Nanobody designs against a Rhodobacterales HdeA/HdeB family protein

The starting design was a 120-residue nanobody (VHH) that sat against a mostly helical face of its target, an HdeA/HdeB family protein from Rhodobacterales. All structures and outcomes given here were computed, not measured.

Target sequence: MLRLAVALILSGTPALADAWGDKKCDLYRAAFDDARAMLGSDGISDSFTDGNARFIASGCTEQIRICPQSAKELELADMLTVMTMSEGMASTFVPFGCL

Starting design: EVQLLESGGGEVQPGGSLRLSCAASGFTLSDYAMSWYRQAPGKQREWVSVILRDGKIYYAESVKGRFTISRDNAKNTLYLQMSSLRAEDTAVYYCARVLTGVGPGAGPSWGQGTLVTVKP

The two are predicted to dock like this:
Amino acid sequence: MLRLAVALILSGTPALADAWGDKKCDLYRAAFDDARAMLGSDGISDSFTDGNARFIASGCTEQIRICPQSAKELELADMLTVMTMSEGMASTFVPFGCL
Amino acid sequence: EVQLLESGGGEVQPGGSLRLSCAASGFTLSDYAMSWYRQAPGKQREWVSVILRDGKIYYAESVKGRFTISRDNAKNTLYLQMSSLRAEDTAVYYCARVLTGVGPGAGPSWGQGTLVTVKP
């Protein structure tokens, strides 16, 4: 049987430096800086900031879920979602979620 | 069923005004950050304004001072009052429910859009 290359396609399509992937991460980093300037950073924990820095440092590919814990963190997460959706990125691109 | 229905678009002269409405059904509007986006022909969709869950409001620099976002929770309706309209404001305007960290099964984020044309 011809094995459908679903897994081979996934494994045979290496995560090369995708110009669009790099661009998305640059846009996210700029949005993170802009949103903090716009909304202020009072009420943002080190954990929230460090989680975002880790996400950005991974090229925005690490599967982490940052759960906003304060009203300000939720505002910032919502604003980041708004700003990145407008750049042609899916709303699931952002690293926010609570389990 | 979640629905967002934009209305109030039309043709207007430069310097004119329009008020856009977005009737929401299937969810409570105040439970979400709500936003307006626009998409001009041949361009990417761009963010215009947002009202956050706590009522804080932000605008894109290009519309600040000319556009006003508001919501009427009793009518479950979002508004965009546009004034001092310019040719570059010509676009399809979309109402959006902000789905931070929510998977695709939550229903649509966007309405069908309403066209605003500012004639030269």

Residues are numbered sequentially along each chain, not by an antibody scheme. The binder's Y37, W47, V50, Y58 and W110 covered a largely hydrophobic surface formed by target M38, L39, M79, V82, M85 and S86. Binder A33, R53, V98 and T100 surrounded target D78, while L52, D54 and K56 of CDR2 faced target E75.

1. With A33->T, the binder ended up with better predicted binding than the start. In CDR1, alanine had simply rested against target D78. Threonine kept that contact and added a hydrogen bond, and giving the carboxylate a small polar partner probably explains the gain. Elsewhere, binder W47 reached target M38 and binder R53 left target L74. This design became the current lead.

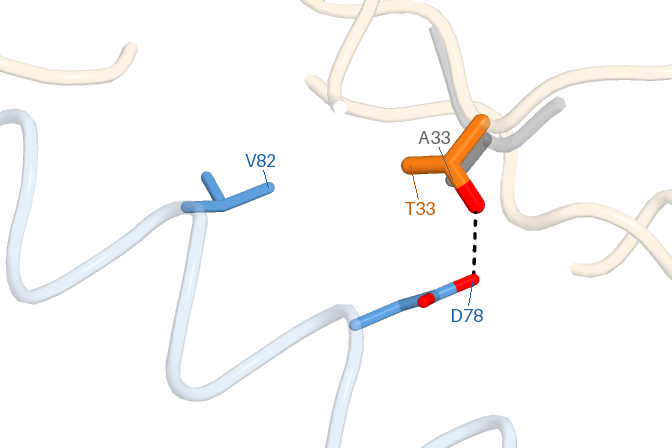
A33->T beside target D78 and V82, with the old side chain in gray, the new one in orange and target residues in blue. In every panel, a dashed line is a polar contact in that particular model; the text goes by what most predictions agree on, which may be fewer bonds.

2. Predicted binding after P104->R was on par with that of the current lead. The CDR3 proline had made no lasting contact. Arginine lay against target T92 but also came near the positive charge of target R65, so the two effects may have cancelled. Binder W47 also met target S86. The swap was not kept.

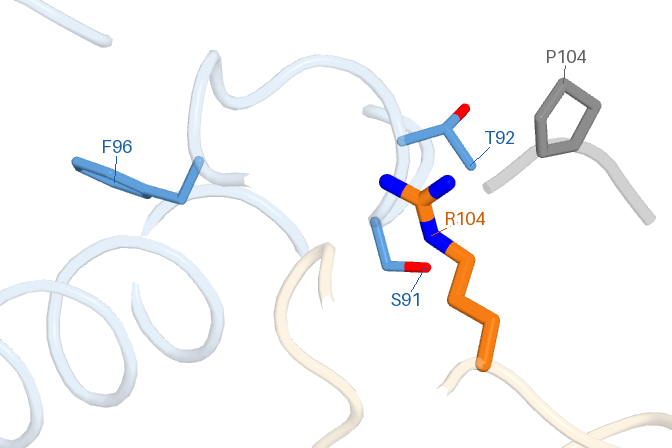
P104->R with target S91, T92 and F96, the old binder laid onto the new pose.

3. The K56->G variant was predicted to bind the target about as tightly as the current lead. Removing this CDR2 lysine cost a salt bridge and packing with target E75, and binder Y37 slipped off target S86. It also removed a positive charge from beside target K72, which may have offset those losses. Lysine stayed.

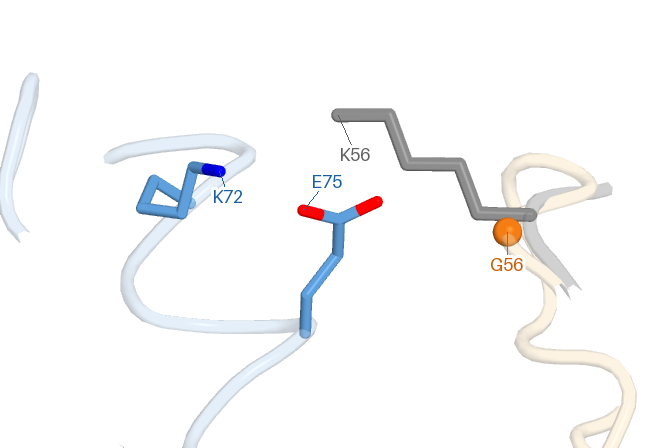
K56->G with target K72 and E75.

4. Carrying G101->Y, the binder was expected to bind like the current lead. The CDR3 glycine had only grazed target F96 and G97, whereas tyrosine lay across target P68, F96, G97 and C98. Binder K56 lost its packing with target E75. The contacts do not show why the broader coverage brought no benefit, and glycine was retained.

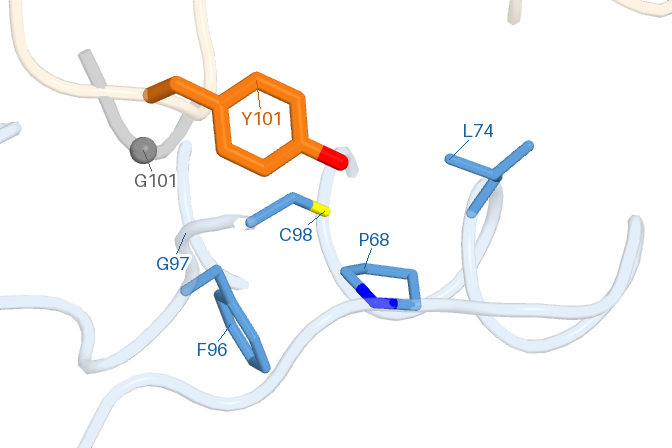
G101->Y with target P68, L74, F96, G97 and C98.

5. Against the target, the V50->F variant was predicted to perform worse than the current lead. The CDR2 valine had touched target M79, and the ring reached target V82 as well. Although binder R53 regained target L74, binder W47, D54 and Y58 lost their packing with target M38, E75 and L39, respectively. The larger side chain probably crowded its neighbours out of place. Valine stayed.

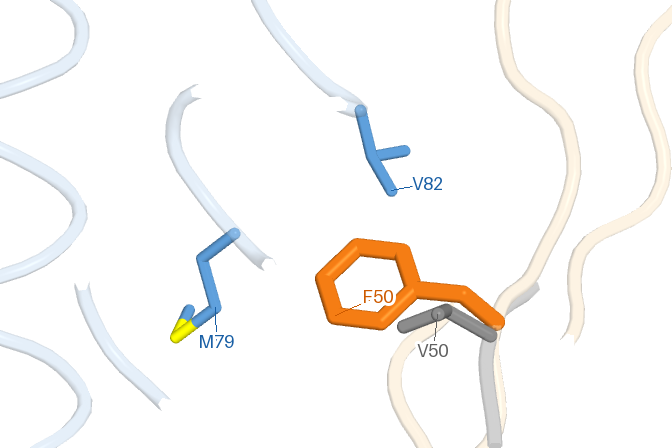
V50->F with target M79 and V82.

6. As for L52->F, the binder ended up with better predicted binding than the current lead. Leucine at this CDR2 position had leaned only on target E75. Phenylalanine held that contact and extended to target L39 and M79, apparently covering a hydrophobic patch beyond the reach of leucine. Binder V98 gained packing with target D78, while binder D54 lost its packing with target E75. The current lead now carried A33->T + L52->F.

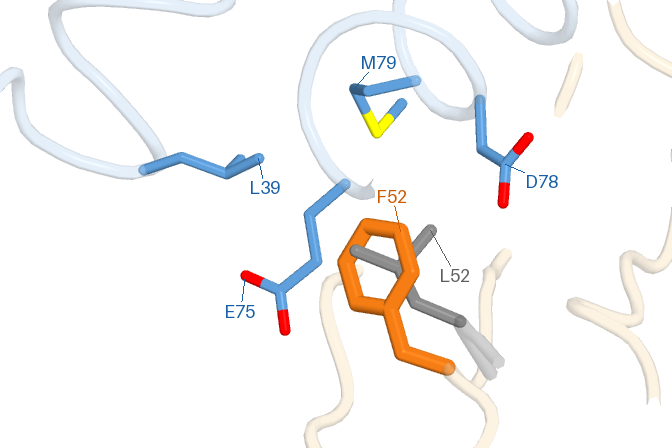
L52->F with target L39, E75, D78 and M79.

7. Computed binding after P104->R, now alongside binder F52, was level with that of the current lead. Neither proline nor arginine settled against the target this time. A side chain that stayed clear of the interface presumably had little chance to matter, and the swap was left out.

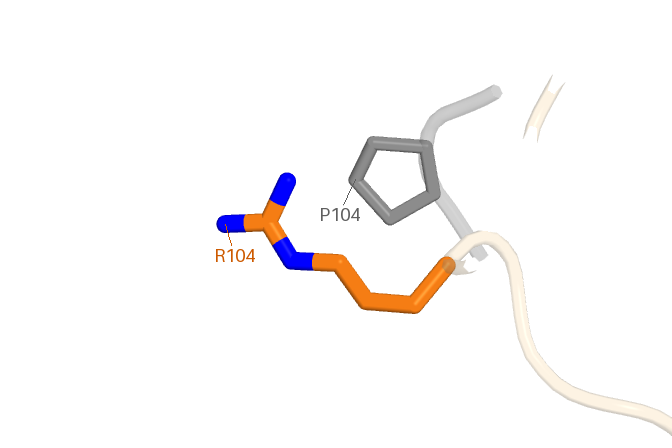
P104->R, the old binder laid onto the new pose, with no target residue near enough to draw.

8. The complex with the V98->L variant was predicted to be far weaker than with the current lead. In CDR3, valine had nestled among target D78, T81 and V82, of which leucine kept only D78. Binder W47, V50 and F52 also came away from target M38, M79 and L39, respectively, though binder Y58 picked up target M79. The longer side chain probably fitted poorly against the helix and disturbed the surrounding packing. The swap was dropped.

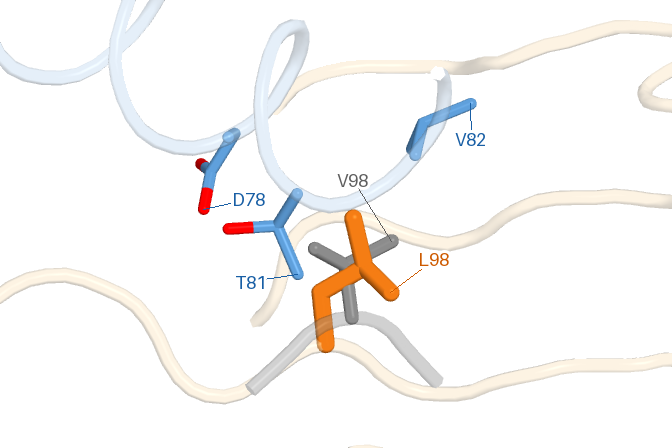
V98->L with target D78, T81 and V82.

9. Carrying V98->N, the binder was expected to bind far worse than the current lead. Asparagine stayed against target V82 but lost target D78 and T81. It is close to valine in size, but polar and without a branch at the beta carbon. Together with the leucine result, this suggested that the site needed both the compact shape and the nonpolar surface of valine, which was retained.

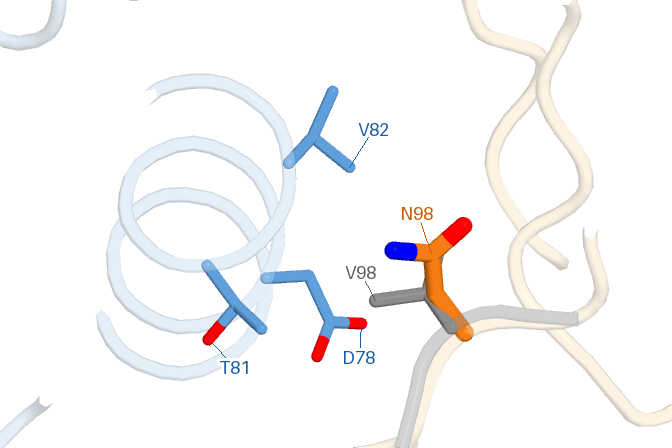
V98->N with target D78, T81 and V82.

10. Against the target, the F52->V variant performed worse than the current lead in the predictions. Valine touched only target E75, giving up the ring's contacts with target L39 and M79. The original leucine had missed the same residues, supporting the idea that the advantage of phenylalanine lay in reaching them. Phenylalanine stayed.

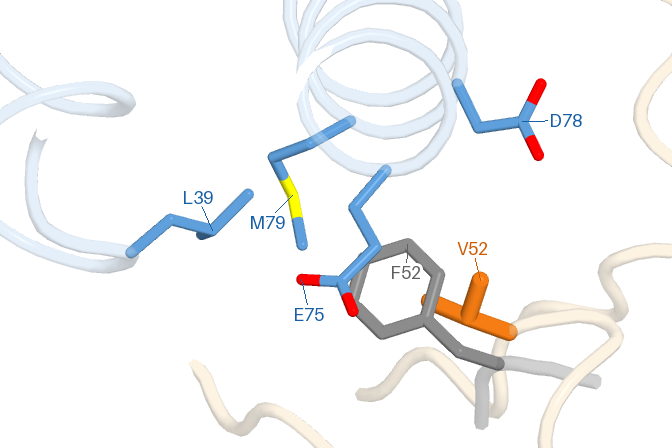
F52->V with target L39, E75, D78 and M79.

11. With S35->R, the binder ended up with far worse predicted binding than the current lead. The small CDR1 serine had just brushed target V82. The variant could not be placed reliably on the target, so its contacts are unknown. A long, charged side chain plausibly found no room beside this hydrophobic part of the helix. The swap was discarded.

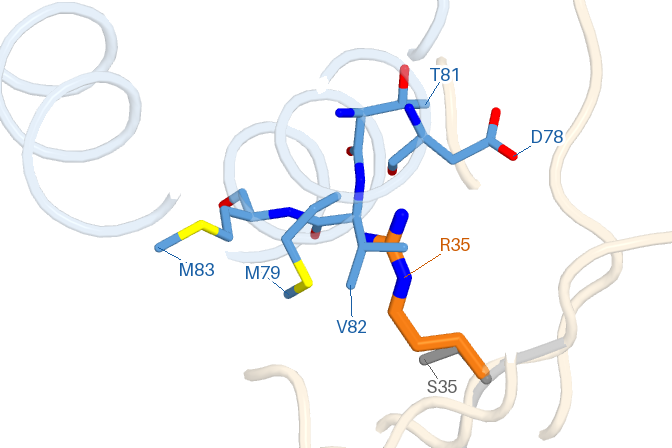
S35->R laid onto the earlier design's pose, with target D78, M79, T81, V82 and M83.

12. Predicted binding after T33->R was far worse than that of the current lead. Threonine had sat against target D78 and hydrogen-bonded to it. Arginine can pair with aspartate in principle, but no dependable model of this complex emerged. Since both alanine and threonine had fitted here, bulk was the likely problem. Threonine was kept.

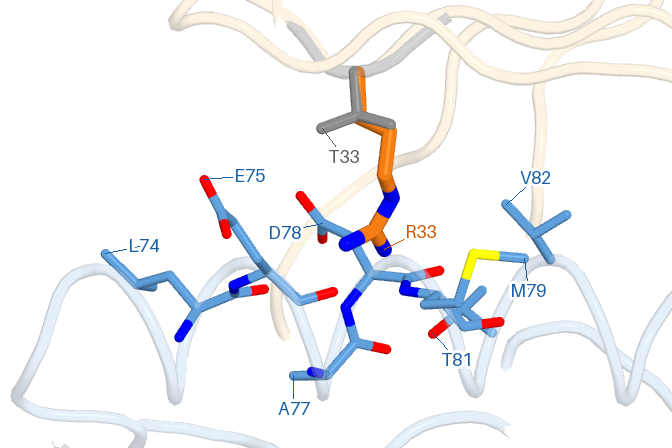
T33->R laid onto the earlier design's pose, with target residues including E75, D78, M79 and V82.

13. The T100->N variant was modelled as binding about as tightly as the current lead. The CDR3 threonine had touched target A77 and F96 and hydrogen-bonded to target D78 and T81. Asparagine kept the A77 contact and the D78 bond, but merely rested on T81 and left F96. Binder V102 gained contact with target P68 and F96, perhaps making up the difference. The swap was not adopted.

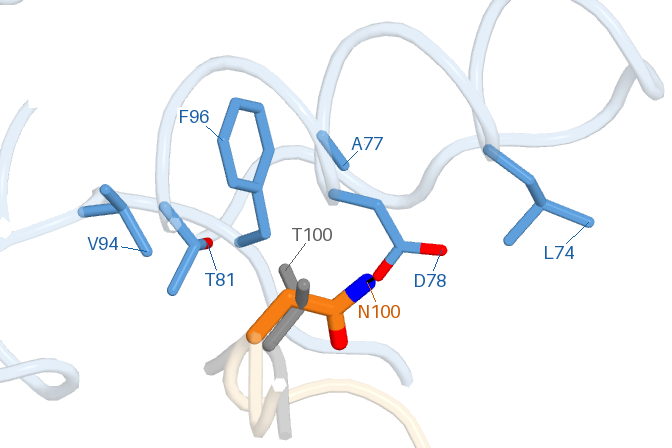
T100->N with target L74, A77, D78, T81, V94 and F96.

14. Carrying T100->F, the binder was predicted to bind much like the current lead. The ring gave up the hydrogen bonds of threonine but spread over target P68, L74, A77, D78, T81 and F96. The position evidently had room for a large side chain, and wider packing seemed to substitute for the polar bonds without surpassing them. Threonine again stayed.

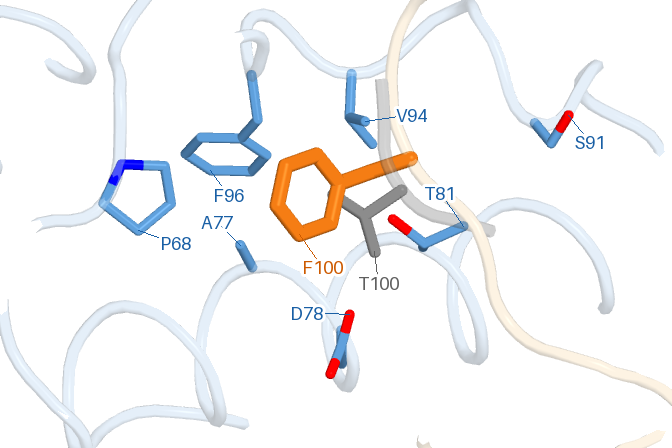
T100->F with target residues including P68, A77, D78, T81 and F96.

15. Against the target, the D54->S variant was predicted to perform better than the current lead. The CDR2 aspartate had held a negative charge close to target E75, whereas serine hydrogen-bonded to that glutamate. Turning a repulsion into a favourable polar contact probably accounted for the gain, even though binder Y37 lost touch with target M85. The current lead became A33->T + L52->F + D54->S.

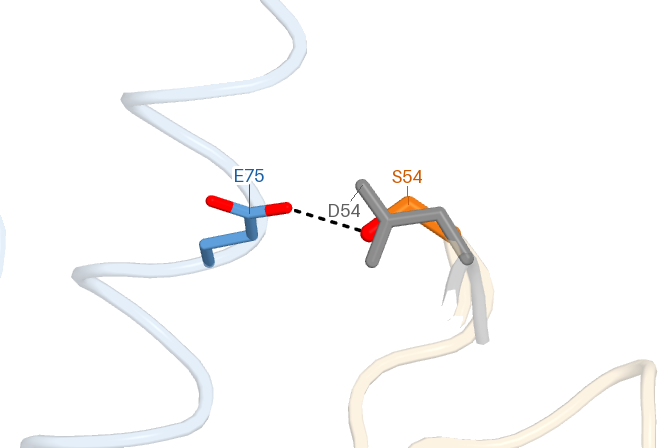
D54->S with target E75.

16. As for T100->Q, predicted binding ended up worse than that of the current lead. Glutamine preserved the contacts with target A77 and F96 and the hydrogen bond to target D78, but no longer engaged target T81. The backbone of binder V102 also lost its bond to target S91, while binder Y37 regained target M85. Threonine, asparagine and phenylalanine had all touched T81 in some way, so losing it entirely may have mattered. The swap was dropped.

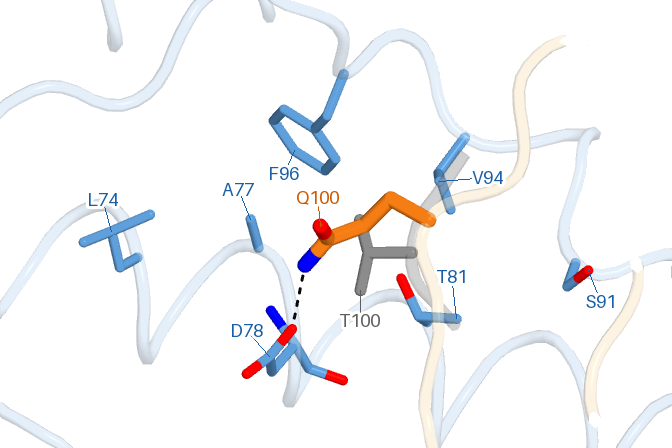
T100->Q with target residues including A77, D78, T81, S91 and F96.

17. Computed binding after S109->L was worse than that of the current lead. Neither residue at this CDR3 position made lasting contact with the target. Elsewhere, binder Y37 left target S86, and the backbones of binder G101 and V102 lost their hydrogen bonds to target S91. The loop may have shifted, but the contacts do not establish the cause. Serine stayed.

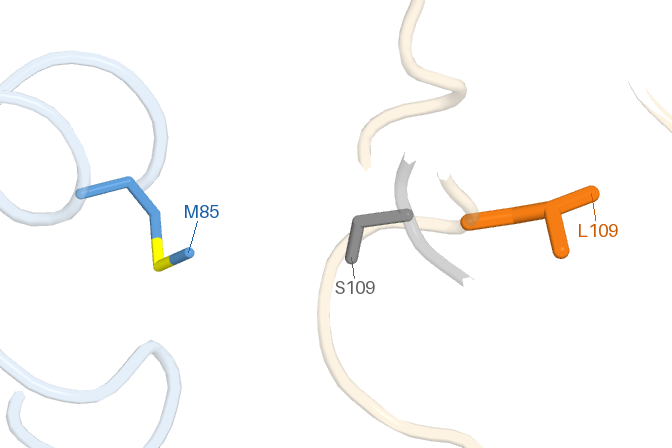
S109->L with target M85.

18. The complex with the P104->R variant, this time including binder S54, was predicted to be about as tight as with the current lead. Like proline, arginine found no stable partner on the target. Binder Q44 gained a hydrogen bond to the backbone of target E87, without evident benefit. Proline was retained.

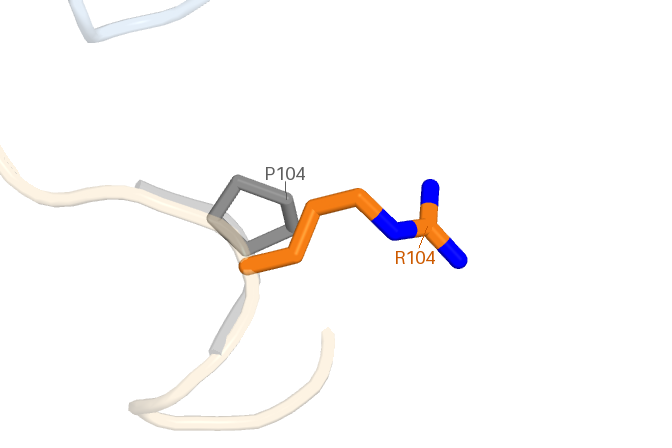
P104->R, with no target residue near enough to draw.

19. Carrying P108->L, the binder was expected to bind like the current lead. The CDR3 proline had made no sustained contact, whereas leucine reached target M85, and binder T100 gained a hydrogen bond to the backbone of target A77. Binder Y37 lost target S86, and binder G101 and V102 lost their bonds to target S91. The same losses had accompanied S109->L, so the new contacts may have compensated here. The swap was not kept.

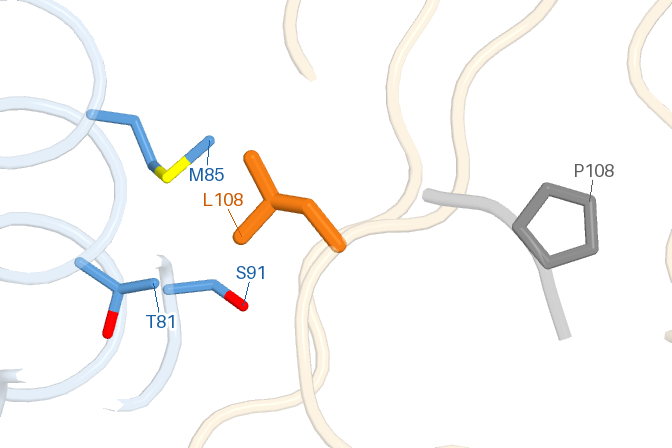
P108->L with target T81, M85 and S91, the old binder laid onto the new pose.

The best overall was design 15, carrying A33->T + L52->F + D54->S. It was predicted to bind far better than the start, and its interface was modelled with confidence.

Final design: EVQLLESGGGEVQPGGSLRLSCAASGFTLSDYTMSWYRQAPGKQREWVSVIFRSGKIYYAESVKGRFTISRDNAKNTLYLQMSSLRAEDTAVYYCARVLTGVGPGAGPSWGQGTLVTVKP

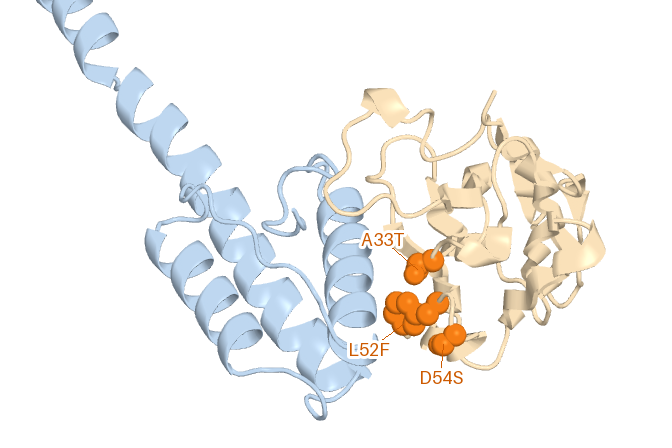
The final complex, with the target in pale blue, the binder in pale orange and the side chains changed by A33->T + L52->F + D54->S as orange spheres.

The predictions favoured small, neutral hydrogen-bonding side chains opposite the target's acidic residues: threonine at binder position 33 for target D78, and serine at 54 for target E75. On the hydrophobic surface, the preferred size depended on the position. Binder position 52 did best with an aromatic ring reaching target L39 and M79, whereas compact valines suited position 50, over target M79, and especially position 98, against target D78, T81 and V82.

Binder Y37, W47, Y58 and W110 covered the rest of the methionine-rich face, and binder Q44 bonded to target S86 and E87, though none of these was varied. In CDR3, the backbones of G101 and V102 held target S91, and position 100 accepted threonine, asparagine or phenylalanine, all of which stayed in touch with target T81. The swaps tried at binder positions 56, 101, 104 and 108 made little difference.

In the binder, the predictions argued most strongly against arginine at 33 or 35 and against leucine or asparagine at 98. They also disfavoured a bulky ring at 50, a side chain too short to reach the hydrophobic patch from 52, a negative charge at 54, glutamine at 100 and leucine at 109.